Designing a minibinder against an Escherichia coli gp53-like protein

A phenylalanine, flanked by a proline and an alanine in a target loop, lay at the heart of this binding site. The target was a gp53-like domain-containing protein from Escherichia coli, possibly represented by just one domain, and the binder had 64 residues. All structures came from modelling, and effects on binding were predicted from those interfaces rather than measured.

Target sequence: MELIFLMYQPTRNALQLGTAATRDVGADNASKLLDLDSFRSMMSGNGYIYIPCIATTGNPVKLMLQWGTVATQKGADAGYALPFAFPYAGLFATGNRGTSGYNAAMNVRIASRTHISIQNWSPSGEGTEDCCFIALGY

Starting binder: DDVVREIIRDGVDIIKDLKKQKRASREQIEAIIRNTIDTIEEVTGSTTPTTITALLEEVEEVLQ

The two are predicted to dock like this:
Amino acid sequence: MELIFLMYQPTRNALQLGTAATRDVGADNASKLLDLDSFRSMMSGNGYIYIPCIATTGNPVKLMLQWGTVATQKGADAGYALPFAFPYAGLFATGNRGTSGYNAAMNVRIASRTHISIQNWSPSGEGTEDCCFIALGY
Amino acid sequence: DDVVREIIRDGVDIIKDLKKQKRASREQIEAIIRNTIDTIEEVTGSTTPTTITALLEEVEEVLQ
């Protein structure tokens, strides 16, 4: 009895299945189904996830969300490497001081597909302060 | 290809910078390598064994 439901086209019609049963798998075309391989990720202190999307142009694109900690120079406004390069561009970044104690302002923004800029408002001095960040790009 | 060389350089430079900060774990380095290869394929449409070998050789030099 269960094997009858595995007959391909007539069984799909009898079960009122949508077009999903005949679509290819992949993230490179809007008509394809996604699978877990489309959502590559690294779940670590410096990590990322790719999120497959369709742009307003109708073209497939992957949003990359990445996060981590950067050791920033006290009292400086400088560029720091992201733990991962965005394939095309950075869009947005935010972050805060990543250690307890005084709340020093961290001005965080995208500099390029490989760097963020961080102004560390801590007083100048030896050593660094951690800035925890989240960055979006593609 | 100039685009491929630039992508490789960017990935290798990130590994180099993380190593200077003593924040380059094996897991992080492997993830950067994968992301670099995926970026080459996304931007140029393909990757080759020669390209992958070139990337791995540059990473090995940085890790020495």

That phenylalanine, target F84, was surrounded by I14 from the binder's first helix and A31, I32 and N35 from its second. Farther along helix 2, binder T39 met target P87, while binder E42 and V43 rested against target Y88. Each variant was made from and compared with the baseline, the best design up to that point.

Variant 1. L18→Y in helix 1, with N35→H and E42→Y in helix 2, gave a far better predicted binder. L18 had lacked a steady partner, whereas Y18 lay against target A81 and P83. H35 kept the asparagine's hydrogen bond to target Y50 and extended the packing to Y48 and M64. Y42 traded a hydrogen bond with target Y88 for one with the K62 backbone, and added contacts with Y50 and P87. The rings probably covered the surface more fully, though no mutation could be credited alone. All three entered the baseline.

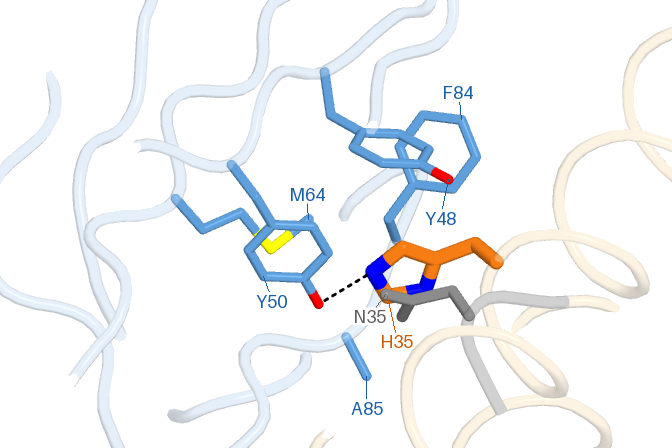
Binder N35→H, with the old side chain gray and the new one orange, among target Y48, Y50, M64, F84 and A85 in blue. Here and below, any dashes link polar atoms that lie close in one sampled model; a bond that most other predictions lack is treated as absent in the text.

Variant 2. V43→M in helix 2 left the modelled interaction about as strong as before. Valine had touched target Y88, and the longer methionine also reached P87, but binder Y42 lost its contact with target Y88. Gain and loss may have cancelled, and V43 stayed.

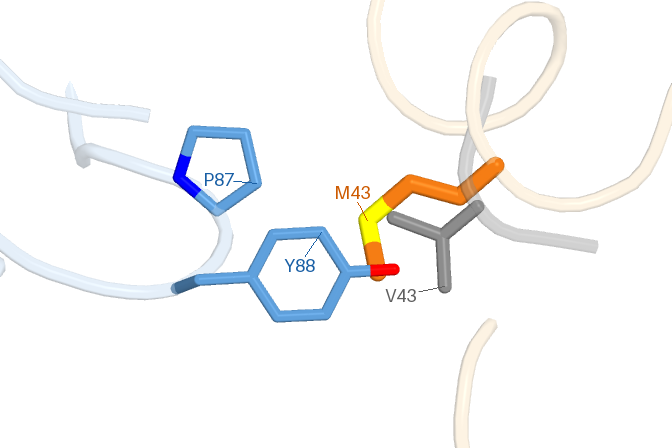
Binder V43→M beside target P87 and Y88.

Variant 3. With Q28→F in helix 2, the modelled interface improved. Glutamine had hydrogen-bonded to target N46 and the P83 backbone, while phenylalanine simply packed against both residues. Aromatic rings pair well with proline, which may have outweighed the lost bonds. Among other shifts, binder Y18 gained a hydrogen bond to the target A81 backbone. F28 was carried forward.

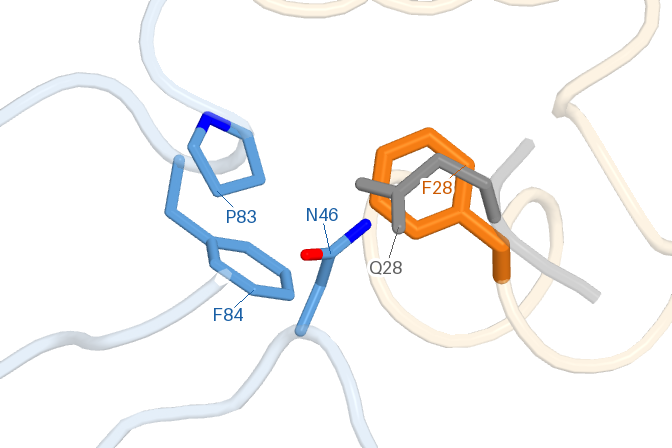
Binder Q28→F near target N46, P83 and F84.

Variant 4. Y42→I produced a comparable predicted binder. Isoleucine gave up the hydrogen bond to the target K62 backbone and the contact with Y88, but still met K62 and P87 and also touched Y50. Nonpolar packing apparently sufficed here. The baseline kept Y42.

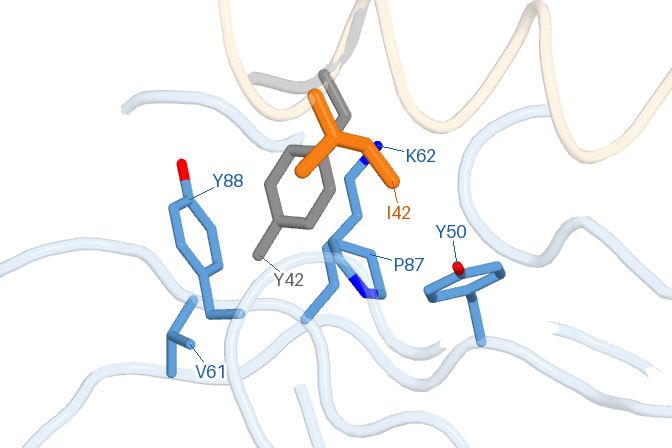
Binder Y42→I with target Y50, K62, P87 and Y88.

Variant 5. H35→L was predicted to destabilize the complex greatly. Histidine had nestled among target Y48, Y50, M64 and F84, hydrogen-bonding to Y50. The leucine variant could not be placed reliably on the target, so its contacts were unknown. The site seemed to need a flat, hydrogen-bonding group, which histidine and the original asparagine offered and leucine lacked. H35 was retained.

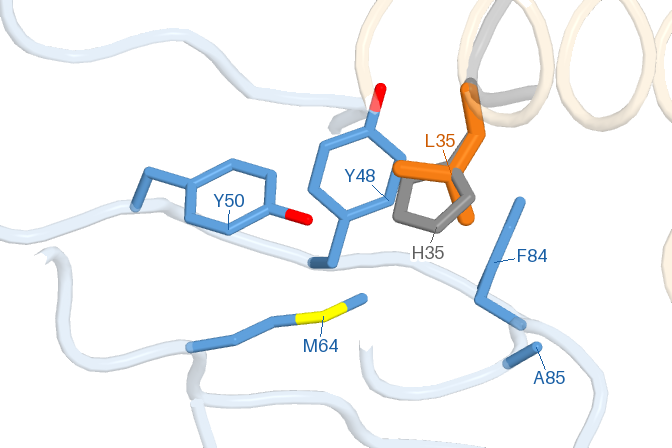
Binder H35→L, laid onto the earlier design's pose, among target Y48, Y50, M64 and F84.

Variant 6. The modelled interaction got weaker with Y18→F. Removing the hydroxyl eliminated the hydrogen bond to the target A81 backbone, and the ring lost contact with A81 while staying on P83. This suggested that the polar tip helped anchor the ring. Y18 remained.

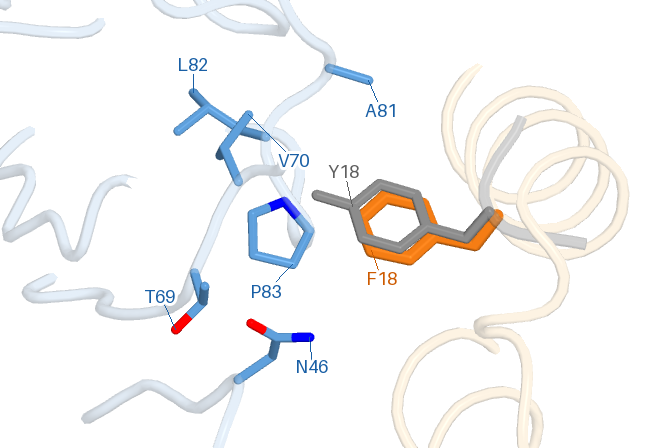
Binder Y18→F near target A81, L82 and P83.

Variant 7. Y18→W was predicted to leave the stability of the complex essentially unchanged. Tryptophan, whose ring NH is also a donor, preserved the bond to the target A81 backbone and packed against N46, V70, L82 and P83. The wider coverage brought no net benefit, so Y18 stayed. Together with the phenylalanine result, this pointed to a preference for an aromatic hydrogen-bond donor.

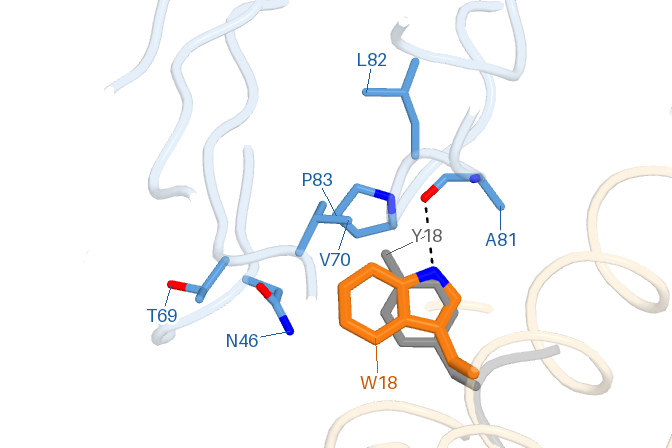
Binder Y18→W with target N46, V70, A81, L82 and P83.

Variant 8. I32→N in helix 2 was predicted to stabilize the complex. Isoleucine had only leaned on target F84. Asparagine kept that contact and added a hydrogen bond to the P83 backbone, probably satisfying a carbonyl that a hydrocarbon side chain could not. N32 joined the baseline.

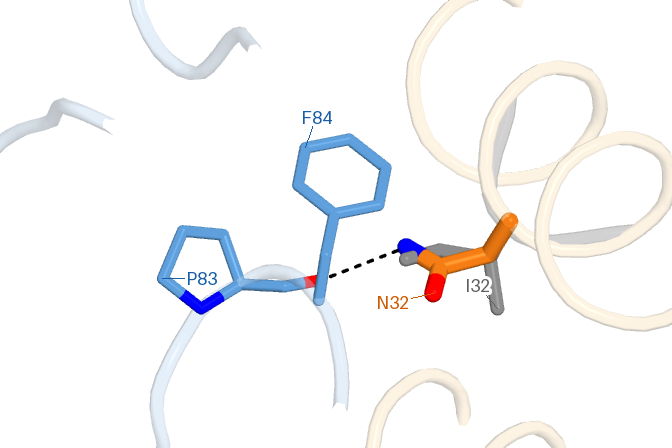
Binder I32→N beside target P83 and F84.

Variant 9. After R34→L in helix 2, the modelled interface was about as good as before. Arginine had placed its positive charge near target R40, and leucine removed that pairing without finding a steady partner. Any repulsion was presumably mild, and the mutation was not adopted.

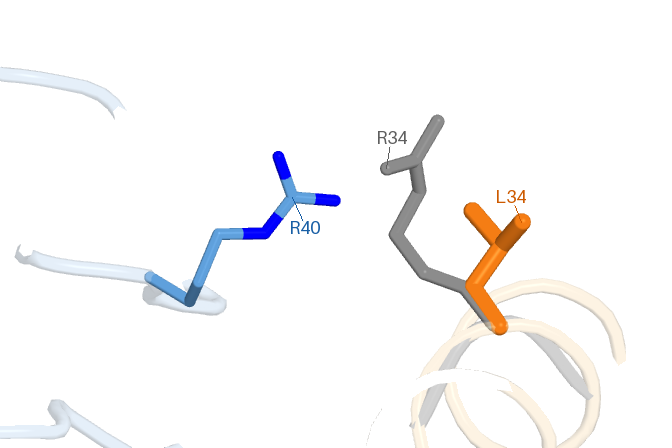
Binder R34→L near target R40.

Variant 10. R23→N, in the loop between helices 1 and 2, made little difference to the modelled interaction. Arginine had hydrogen-bonded to the target T69 backbone, whereas asparagine only grazed T69 and N46. That bond therefore appeared dispensable, although the baseline kept R23.

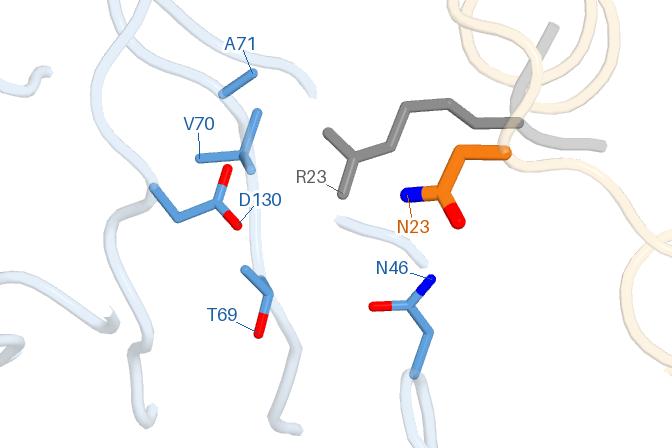
Binder R23→N with target N46, T69, A71 and D130.

Variant 11. I14→S in helix 1 yielded a far poorer predicted binder. Isoleucine had covered target P83, F84 and A85, while serine instead hydrogen-bonded to the backbone of L82 and P83. These bonds probably could not repay the lost hydrophobic burial. Binder N32 had added its bond while preserving packing, but S14 sacrificed the packing. I14 was kept.

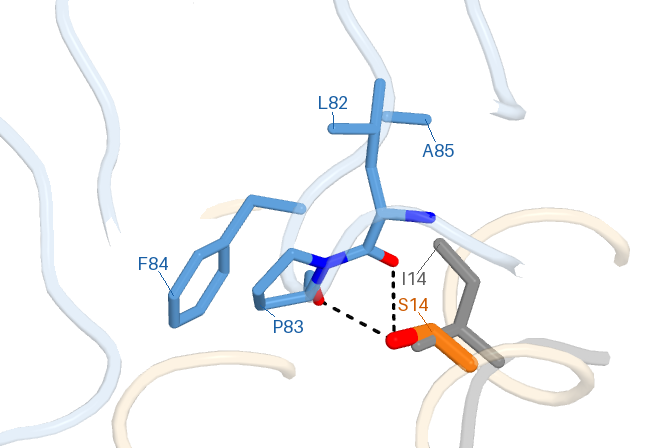
Binder I14→S against target L82, P83, F84 and A85.

Variant 12. Combining R23→K in the loop with N32→Y and D38→R in helix 2 was predicted to destabilize the complex severely. The old residues had supplied, respectively, hydrogen bonds to the backbone of target T69 and P83 and a salt bridge to target R40. No dependable binding arrangement emerged for the variant. Tyrosine may have been too bulky, and R38 may have repelled target R40, but the causes could not be separated. None was carried forward.

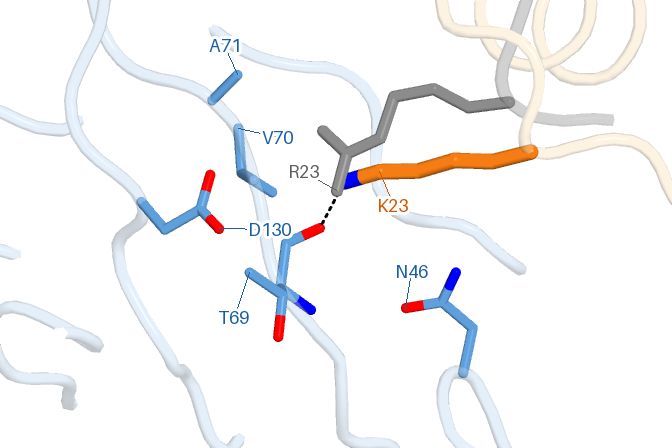
Binder R23→K with target N46, T69, A71 and D130.

Variant 13. With V3→T, Y18→Q and Y42→D together, the modelled interface deteriorated sharply. Position 3 in helix 1 had no steady target contact before or after. Q18 merely brushed target A81, losing the tyrosine's hydrogen bond and packing. D42 formed a salt bridge with target K62 but no longer covered P87 or Y88. Losing both rings plausibly outweighed the new charge pair, though each mutation's share was unknown. The baseline stood.

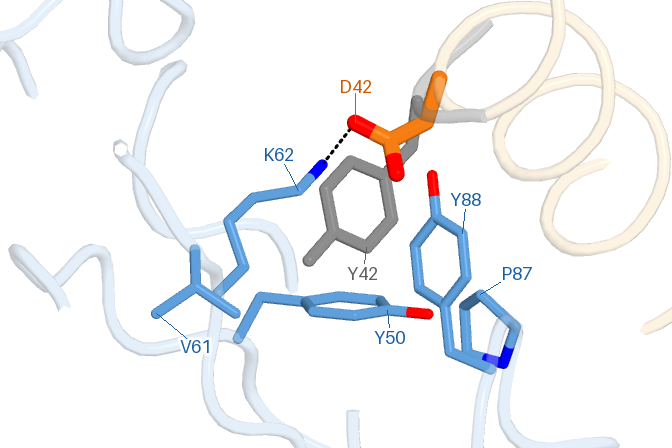
Binder Y42→D near target Y50, K62, P87 and Y88.

Variant 14. T39→S in helix 2 gave neither a better nor a poorer predicted binder. Threonine had rested on target P87, while serine, a methyl group smaller, only skimmed P87 and Y50. Binder Y42 gained contact with target Y50, perhaps compensating. T39 stayed.

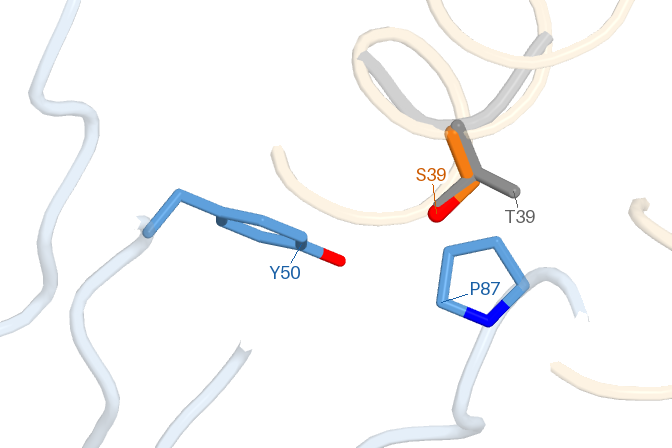
Binder T39→S beside target Y50 and P87.

Variant 15. The modelled interaction held roughly steady with Y42→W. Tryptophan lost the bond to the target K62 backbone and the contact with Y88, but reached target D28 and V61. Like tyrosine and isoleucine, it packed against target K62 and P87, which was probably the feature that mattered. Y42 was retained.

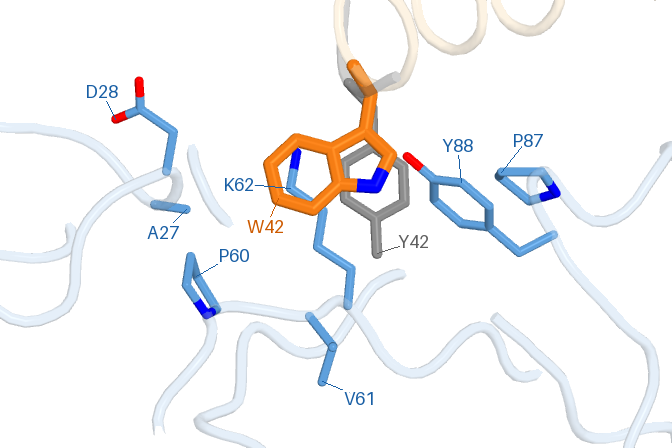
Binder Y42→W among target D28, V61, K62, P87 and Y88.

Variant 16. R23→Q, F28→H and N32→F together made the modelled interaction much weaker. Q23 lost the bond to the target T69 backbone and scarcely reached A71. H28 still lay on target P83, adding a bond to its backbone and contact with F84. F32 lost the asparagine's bond to target P83 and only grazed F84. As in variant 12, a large ring at binder position 32 was a suspect, but it was never tested alone. The variant was set aside.

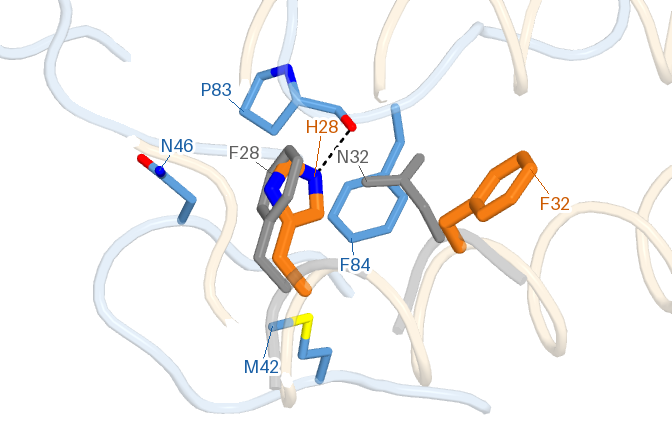
Binder F28→H and N32→F near target M42, N46, P83 and F84.

The best design overall was variant 8, which carried L18→Y, Q28→F, I32→N, N35→H and E42→Y. It was a far better predicted binder than the start, and its interface was modelled with confidence.

Final binder: DDVVREIIRDGVDIIKDYKKQKRASREFIEANIRHTIDTIEYVTGSTTPTTITALLEEVEEVLQ

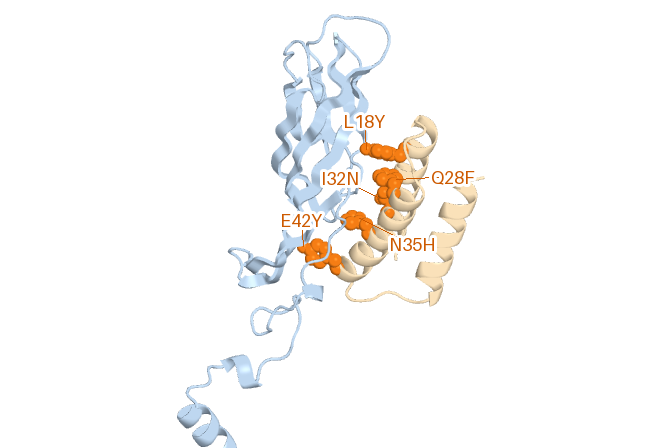
The whole final complex, with the target pale blue, the binder pale orange and side chains that differ from the start as orange spheres.

The predictions favored a binder that covered the target's A81 to A85 stretch while hydrogen-bonding to its backbone. On the binder, this meant hydrophobic isoleucine at 14, an aromatic donor such as tyrosine or tryptophan at 18, phenylalanine at 28 and a compact amide at 32. They also favored histidine at binder position 35, against target Y48, Y50, M64 and F84, and a sizeable aromatic or aliphatic side chain at 42, over target K62 and P87. Binder positions 23, 34, 39 and 43 each tolerated the single mutation tried alone there.

The predictions disfavored serine at binder position 14, leucine at 35 and a ring without a donor at 18. Less certainly, since the evidence came from combined mutations, they argued against large rings at 32, charge reversal at 38, and replacing the rings at 18 and 42 with smaller polar groups. New polar contacts were favored where the packing around them was preserved.